# Editing an antibody Fv against the InsJ helix-turn-helix domain

The target, an insertion element IS150 protein InsJ-like helix-turn-helix domain-containing protein from Bacilli: MVKYTFELKLKIVHDYLDGKGGSDYLAKKYSIKAPSQVKRWINAYQVFGEVGLVRKRQKKKYSVQFKLDAI

The starting antibody Fv: VH: EVQLVQSGAEVKKPGESLKISCKGSGYSFTFSSIGWVRQMPGKGLEWMGIIYFLYNDKRYSPSFQGQVTISADKSITTAYLQWSSLKASDTAMYYCARYRTVGFNRYIDLWGQGTLVTVSS VL: DIVMTQTPLSSPVTLGQPASISCRSSQSLVRQKGQIVLSWLQQRPGQPPRLLIYEASNRASGVPDRFSGSGAGTDFTLKISRVEAEDVGVYYCMQTFQSPHTFGGGTKVEIK

This is the structural model for those sequences.
């Protein structure tokens, strides 16, 4: 089973934010099995920011930090 | 205190190399990125590029691609801007700037104090 | 590249009077979820820039409520309801919608 690193997911999301292409293009560019996975990462990022790309065991480490960040 | 502290002013001659630094403190660097911005004397702001700390990826403005090198050392939370051979036209104020992600989008929300680079014969 | 065009170049203003600064982008700055990826920055004389407004209309922390931003699509406005002496400086719009990130040419606000 292919597991994608947090770093790769974030790099792909940053490409999307930089206007480099949509999920189909990015899945091909980074050899992601399905464009739907890229869509899922983009949507998770839209809702939760970087925390949405972090695996379950790492979420505890980052969730307090992201909640304390103010704008 | 959250801040970006840049290295001090530089006076250089054409052809010399230079590496200036931008050290961040008081915040988490994992998900942030540092941009570099040039301001020539009496002129506006010019985006030079950005570096993402997490995966050490750099993206340059086309106007600066091949003209400078952006790098970082995550272990000391520091970004760098360097020239292999300075020109008089490189005389400017150079700012580093932190991008922060808000929801889906990134914005510059913190600026370094600037590093004045003067290149003259 | 997204071109950001600011007007006016210079805005001399009497103390206590309003100022209005316009920014136009060469293409839409709106994300799929409706976020407008536009910022306003203030650079006081001899200082680095600072963030005033993000997402076109949200004031950054510590920014007085006399500053307001508005706009949609490609046309954006920064307003200062009552200009104070400390508001002198150059104001820039900036897009971080796509690479390369770009700034407007700046608008100098000064007291006449």
């Amino acid at each position: 089973m292919v597991k994608y690193t947090f770093e790769l997911k974030l790099k792909i999301v940053h490409d999307y934010l930089d206007g480099k292409g949509g999920s189909d293009y990015l899945a091909k560019k980074y050899s992601i099995k399905a464009p739907s996975q890229v869509k899922r990462w983009i949507n998770a990022y839209q809702v939760f920011g970087e925390v949405g790309l972090v695996r379950k065991r790492q979420k505890k480490k980052y969730s307090v930090q992201f909640k304390l960040d103010a704008i | 205190e959250v801040q970006l502290v840049q290295s001090g002013a530089e006076v250089k001659k054409p052809g010399e190399s230079l590496k200036i630094s931008c050290k961040g403190s008081g915040y988490s660097f994992t998900f942030s990125s540092i941009g570099w911005v040039r301001q020539m004397p009496g002129k506006g702001l010019e985006w030079m590029g950005i570096i993402y700390f997490l995966y050490n990826d750099k993206r340059y403005s086309p106007s600066f691609q091949g003209q400078v090198t952006i790098s970082a050392d995550k272990s000391i939370t520091t970004a760098y801007l360097q020239w292999s051979s300075l020109k008089a036209s490189d005389t400017a104020m150079y700012y580093c700037a932190r991008y922060r992600t808000v929801g889906f989008n990134r914005y510059i929300d913190l600026w370094g104090q600037g590093t004045l680079v003067t290149v003259s014969s | 590249d997204i071109v950001m065009t600011q007007t006016p170049l210079s805005s001399p203003v009497t103390l206590g009077q309003p100022a209005s600064i316009s920014c136009r982008s060469s293409q839409s700055l709106v994300r799929q979820k409706g976020q407008i990826v536009l910022s306003w920055l203030q650079q006081r004389p001899g200082q680095p820039p600072r963030l005033l407004i993000y997402e076109a209309s949200n004031r950054a922390s510590g920014v007085p409520d006399r500053f307001s931003g508005s706009g949609a699509g490609t046309d954006f406005t920064l307003k200062i309801s009552r200009v104070e002496a400390e508001d002198v400086g150059v104001y820039y719009c900036m897009q971080t919608f796509q690479s390369p990130h770009t700034f407007g040419g700046g608008t100098k606000v000064e007291i006449k």

Numbering runs sequentially along each chain, without an antibody numbering scheme, and binder residues are marked heavy or light. At the start, CDR-H2 lay against the target helix carrying F6, L10 and H14. CDR-H3 and CDR-L1 reached target L17 and a second helical patch around Y45 and Q46, while CDR-H1 met the stretch around target Q65. All structures and effects on binding described here came from computation, not from experiment.

## The heavy-chain loops

The edit heavy R100A was predicted to diminish binding and was dropped. This CDR-H3 arginine had hydrogen-bonded to the backbone of target A70, which an alanine side chain cannot do. The variant could not be placed reliably on the target, so the cause remained uncertain.

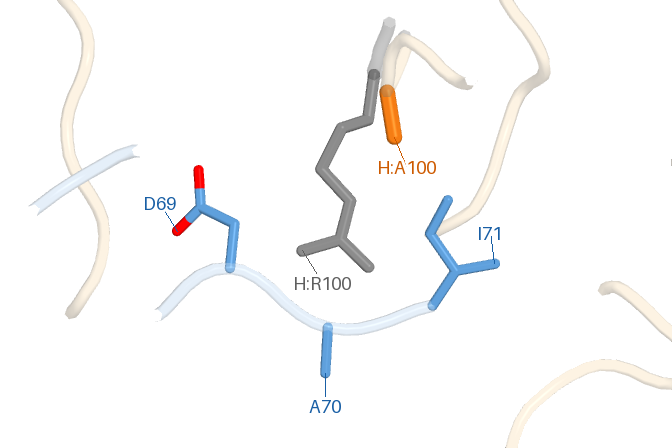
Heavy R100A, laid onto the earlier pose, with the old side chain in gray, the new one in orange and target D69, A70 and I71 in blue. Each close-up shows one of several predicted models, with close polar atoms joined by dashes; the description keeps to bonds found in a majority of the models.

Heavy Y55I, in CDR-H2, brought a large predicted gain and became the best design so far. Tyrosine had rested against target L10, K11 and H14 and hydrogen-bonded to H14. Isoleucine kept that packing and added target E7. Heavy D57 now bonded to H14, and heavy R59 reached H14 and the K11 backbone, although some contacts elsewhere disappeared, including the heavy R100 hydrogen bond. The smaller, branched side chain may have let its neighbours settle against the helix.

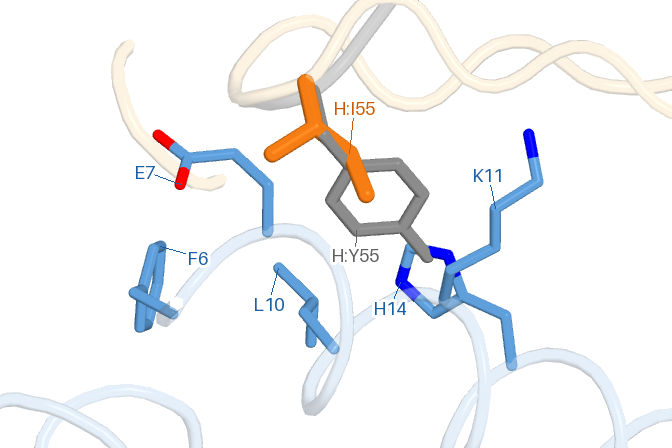
Heavy Y55I beside target E7, L10, K11 and H14, with the old binder laid onto the new pose.

A variant combining heavy T30Y, Y52H and R100M scored far below the best design so far. Beforehand, heavy T30 had touched target Y62 and Q65, heavy Y52 had lain against H14, and heavy R100 had met I71. No dependable structure emerged, and no single edit could be blamed.

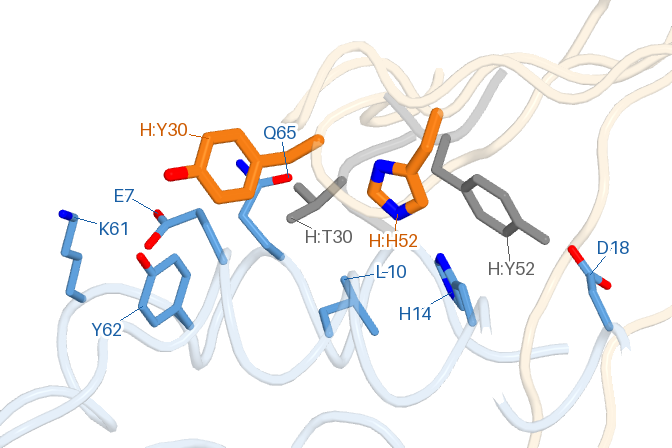
Heavy T30Y and Y52H, with target residues including H14, Y62 and Q65.

Heavy L54F underperformed in silico. The leucine had contacted target F6 and Y62, and phenylalanine added E7 and L10. However, the hydrogen bonds from heavy D57 to target H14 and from heavy R59 to the target K11 backbone were lost. The larger ring perhaps gained its contacts at the expense of the rest of CDR-H2.

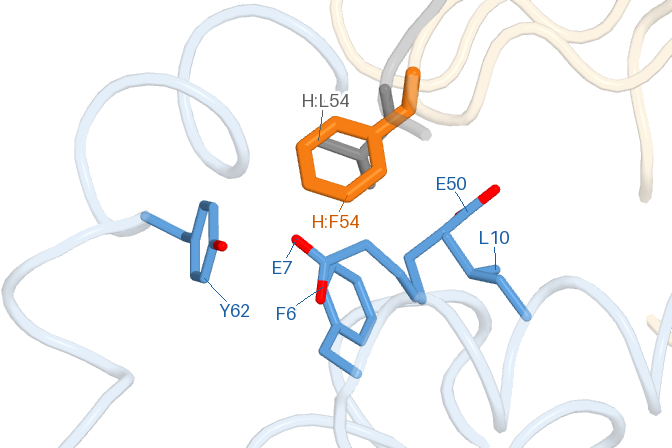
Heavy L54F among target F6, E7, L10, E50 and Y62.

## Around target Q46, L17 and D18

Light K33S, in CDR-L1, was predicted to be very damaging. Lysine and serine both only grazed target Q46, so the local contacts did not explain the result. Farther away, heavy I55 lost its packing against target H14, and heavy R59 its bond to the target K11 backbone.

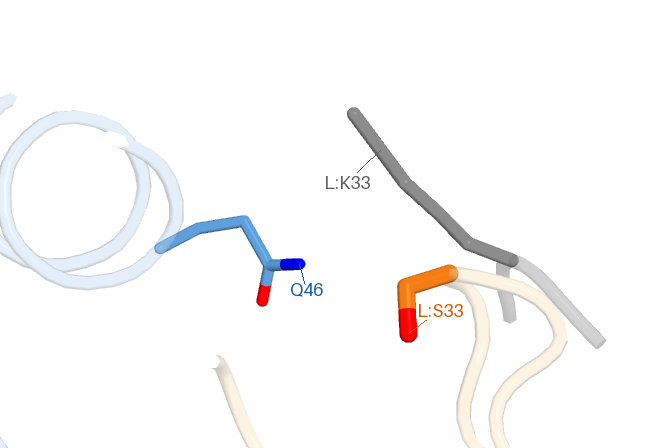
Light K33S next to target Q46.

Heavy F104L was predicted to boost binding and was carried forward with heavy Y55I. This CDR-H3 phenylalanine had spread across target Y16, L17, I42, Y45 and Q46, whereas leucine touched only L17, I42 and Q46. Heavy S28 also gained contact with target D69. A compact aliphatic side chain may have suited this largely hydrophobic patch better, despite covering less of it.

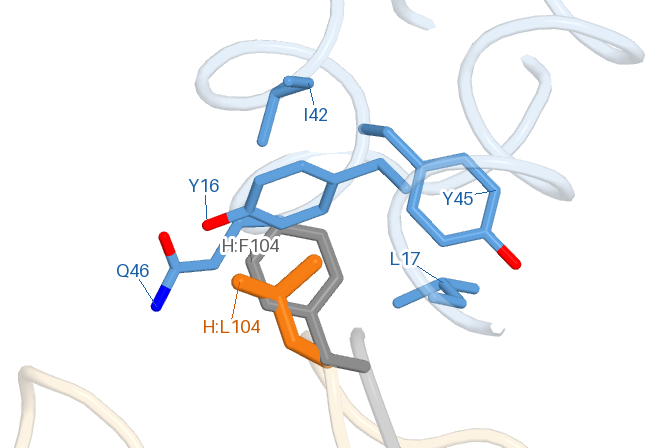
Heavy F104L against target Y16, L17, I42, Y45 and Q46.

Heavy R106Q produced a large predicted loss. The CDR-H3 arginine had packed against target L17, hydrogen-bonded to its backbone and formed a salt bridge with D18. Neutral glutamine cannot make that bridge, which may have mattered in this background, but the variant's placement was too uncertain to tell.

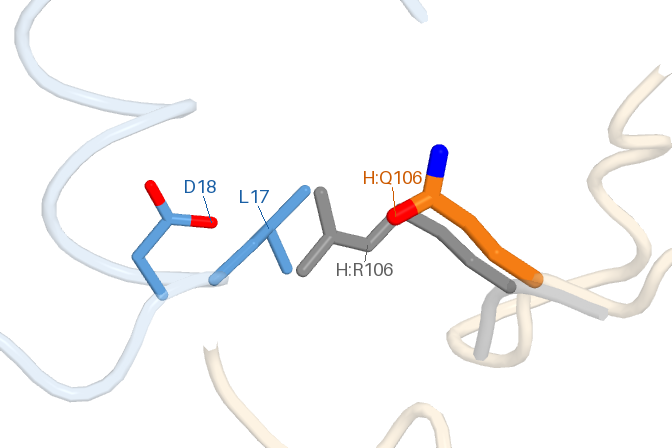
Heavy R106Q near target L17 and D18, laid onto the earlier pose.

Heavy L106, from the edit R106L, scored far below the best design so far. Leucine gave up the arginine's hold on target L17 and D18, merely brushing the latter. The binder shifted, and heavy S28 and F31 lost their contacts with target D69. A nonpolar side chain was probably a poor partner for a carboxylate and a backbone carbonyl.

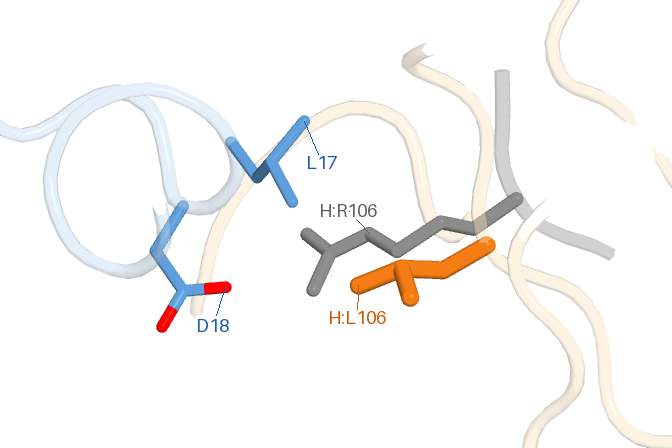
Heavy R106L beside target L17 and D18.

## The target helices carrying Y45 and H14

Together, heavy T30A, heavy T101R and light K33N were predicted to be advantageous, and all three were kept. Heavy T101 had simply leaned on target Y45; arginine packed against Y45 and G49 and hydrogen-bonded to the backbones of Y45 and Q46. Heavy A30 lost the threonine's hydrogen bond to target Q65 but touched both Q65 and D69. Light N33, like the lysine, contacted target Q46. Arginine is well suited to exposed carbonyls near a helix end, a plausible contribution, although no edit was tested alone.

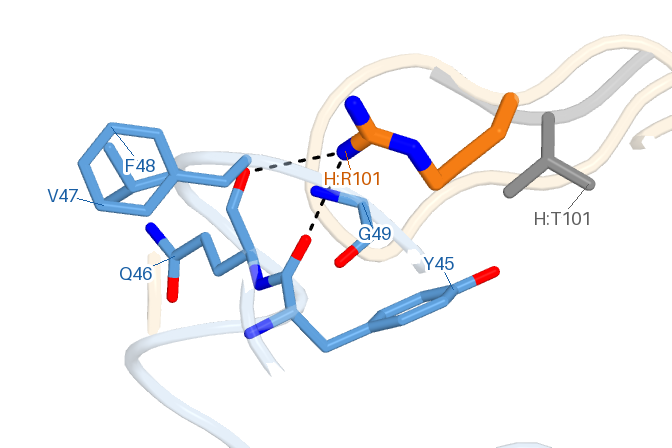
Heavy T101R alongside target Y45, Q46, V47, F48 and G49.

The variant with heavy Y52W, heavy I55V and light N33S underperformed by a wide margin in silico. Tryptophan retained the tyrosine's packing against target H14 and added a hydrogen bond. Valine still met target E7 and L10 but fell short of F6 and H14, and serine scarcely reached the asparagine's partner, target Q46. Shortening these two side chains may have outweighed the new bond, though the tryptophan's bulk could also have been responsible.

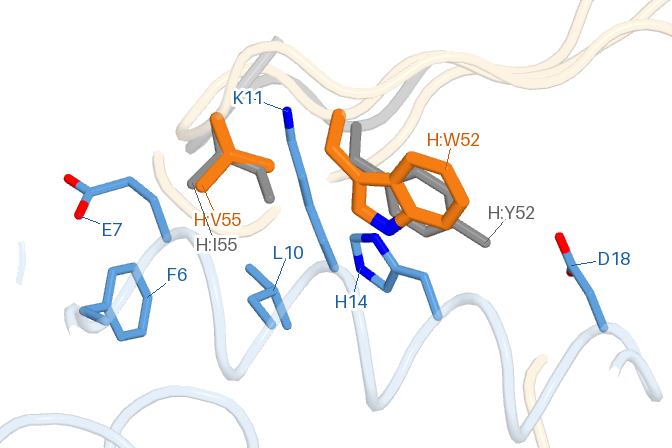
Heavy I55V and Y52W, with target residues including F6, E7, L10 and H14.

Light F97I, in CDR-L3, was predicted to be tolerated, with no clear change, and was not adopted. Phenylalanine had skimmed target L17, and isoleucine lay just as loosely near L17, D18 and G19. Neither seemed to contribute much.

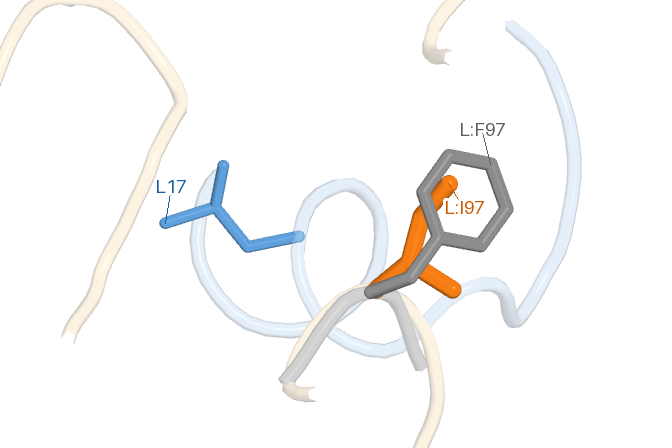
Light F97I near target L17.

Combining heavy R101S with light N33K and F97K gave a predicted loss. Serine hydrogen-bonded to target Y45 but lacked the arginine's packing and its bond to the Q46 backbone. Light K33 traded packing against target Q46 for a hydrogen bond to N43, while light K97 remained peripheral. The result was consistent with a useful role for heavy R101, without isolating it.

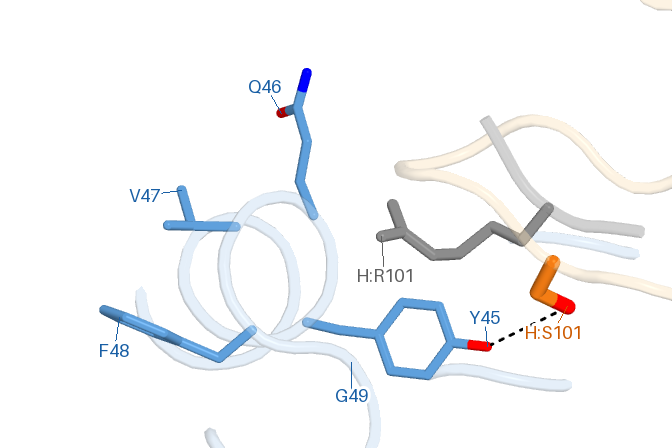
Heavy R101S beside the target stretch from Y45 to G49.

## CDR-H3 and the rim of the interface

Heavy R106Q, now made in the design carrying heavy A30, heavy R101 and light N33, scored about level with that design and was not kept. Glutamine still packed against target L17, but without the backbone hydrogen bond or the D18 salt bridge. The contacts did not reveal why an edit so costly earlier was now tolerated; its effect apparently depended on the surrounding sequence.

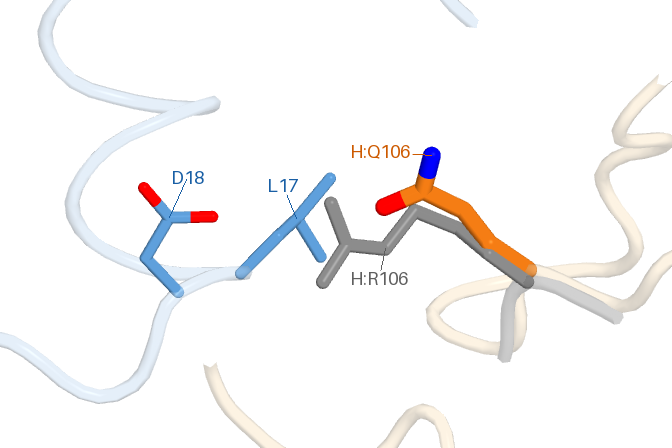
Heavy R106Q with target L17 and D18.

Heavy N105S left predicted binding essentially unchanged. Neither residue made a lasting contact with the target, despite sitting between two CDR-H3 residues that did. The asparagine stayed.

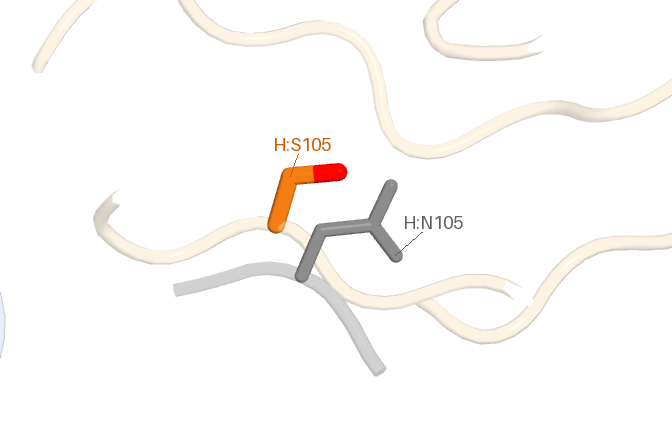
Heavy N105S, with no target residue close enough to be drawn.

Light N58T, in CDR-L2, performed on a par with the best design so far in silico. Neither polar side chain engaged the target consistently, which probably explained the neutral result, and the edit was set aside.

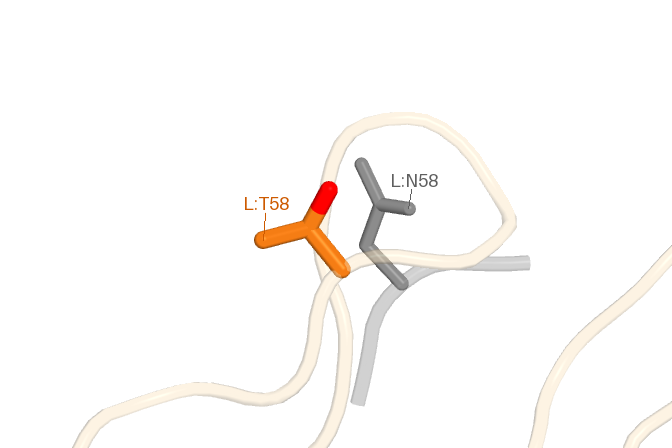
Light N58T, with no target residue within drawing range.

Heavy S28D yielded neither a clear predicted gain nor a loss, and serine was retained. The contact made by this CDR-H1 position moved from target D69 to L68. Aspartate may have turned away from the like charge of D69 at little cost.

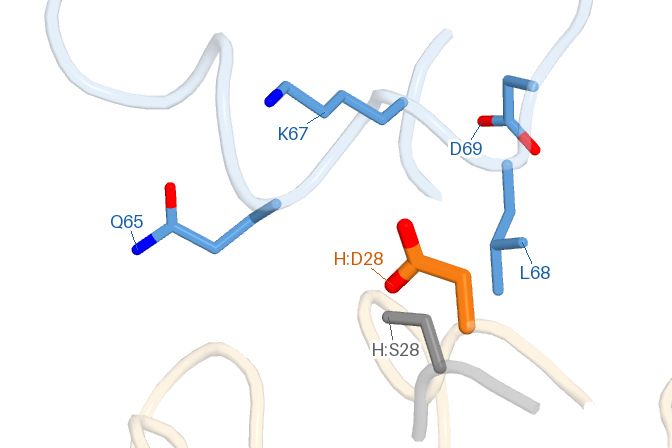
Heavy S28D near target Q65, K67, L68 and D69.

Heavy S28H, A30Y and L104R were together predicted to diminish binding sharply. Histidine met target L68 in place of D69, and tyrosine kept Q65 while exchanging D69 for Y62. Arginine hydrogen-bonded to target N43 and Q46 and packed against Y16 and Q46, but abandoned the leucine's contacts with L17 and I42. Light R31 and N33 also lost packing. Putting a charge into a hydrophobic patch was one likely cost, though the CDR-H1 edits could have shared the blame.

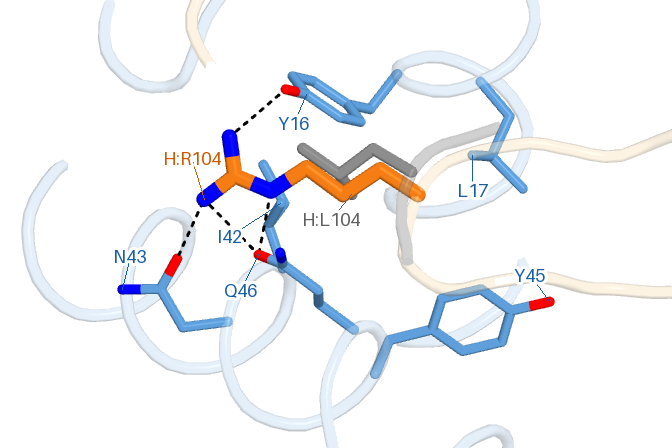
Heavy L104R among target Y16, L17, I42, N43, Y45 and Q46.

## The whole interface

The best design overall carried heavy T30A, Y55I, T101R and F104L with light K33N. It scored far above the start, and its interface was predicted with confidence.

Its sequence: VH: EVQLVQSGAEVKKPGESLKISCKGSGYSFAFSSIGWVRQMPGKGLEWMGIIYFLINDKRYSPSFQGQVTISADKSITTAYLQWSSLKASDTAMYYCARYRRVGLNRYIDLWGQGTLVTVSS VL: DIVMTQTPLSSPVTLGQPASISCRSSQSLVRQNGQIVLSWLQQRPGQPPRLLIYEASNRASGVPDRFSGSGAGTDFTLKISRVEAEDVGVYYCMQTFQSPHTFGGGTKVEIK

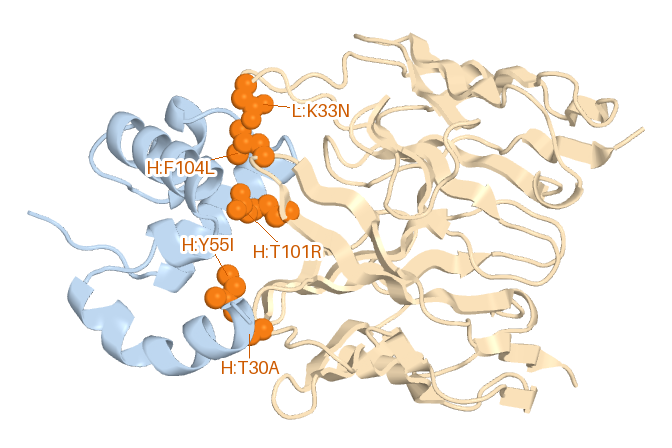
The final complex, with the target in pale blue, the binder in pale orange and the side chains that differ from the start as orange spheres.

The predictions favored medium-sized aliphatic side chains at two positions: isoleucine at heavy 55, against target F6, E7, L10 and H14, and leucine at heavy 104, against target L17, I42 and Q46. Each was supported by a single-edit variant. Heavy F31, Y52 and L54 supplied further packing, with leucine preferred to phenylalanine at heavy 54.

Around this packing, the favored design placed polar partners: heavy D57 at target H14, heavy R59 at target D15 and D18, and heavy R106 at target L17 and D18, although glutamine could replace heavy R106 in the final background. A long hydrogen-bond donor at heavy 101, alanine at heavy 30 and asparagine at light 33 were favored as a set.

The predictions argued against leucine at heavy 106, serine at light 33 and, in the starting design, alanine at heavy 100. Valine at heavy 55 and arginine at heavy 104 were suspect too, but appeared only in combinations. The single edits tried at heavy 28 and 105 and at light 58 and 97 made little predicted difference.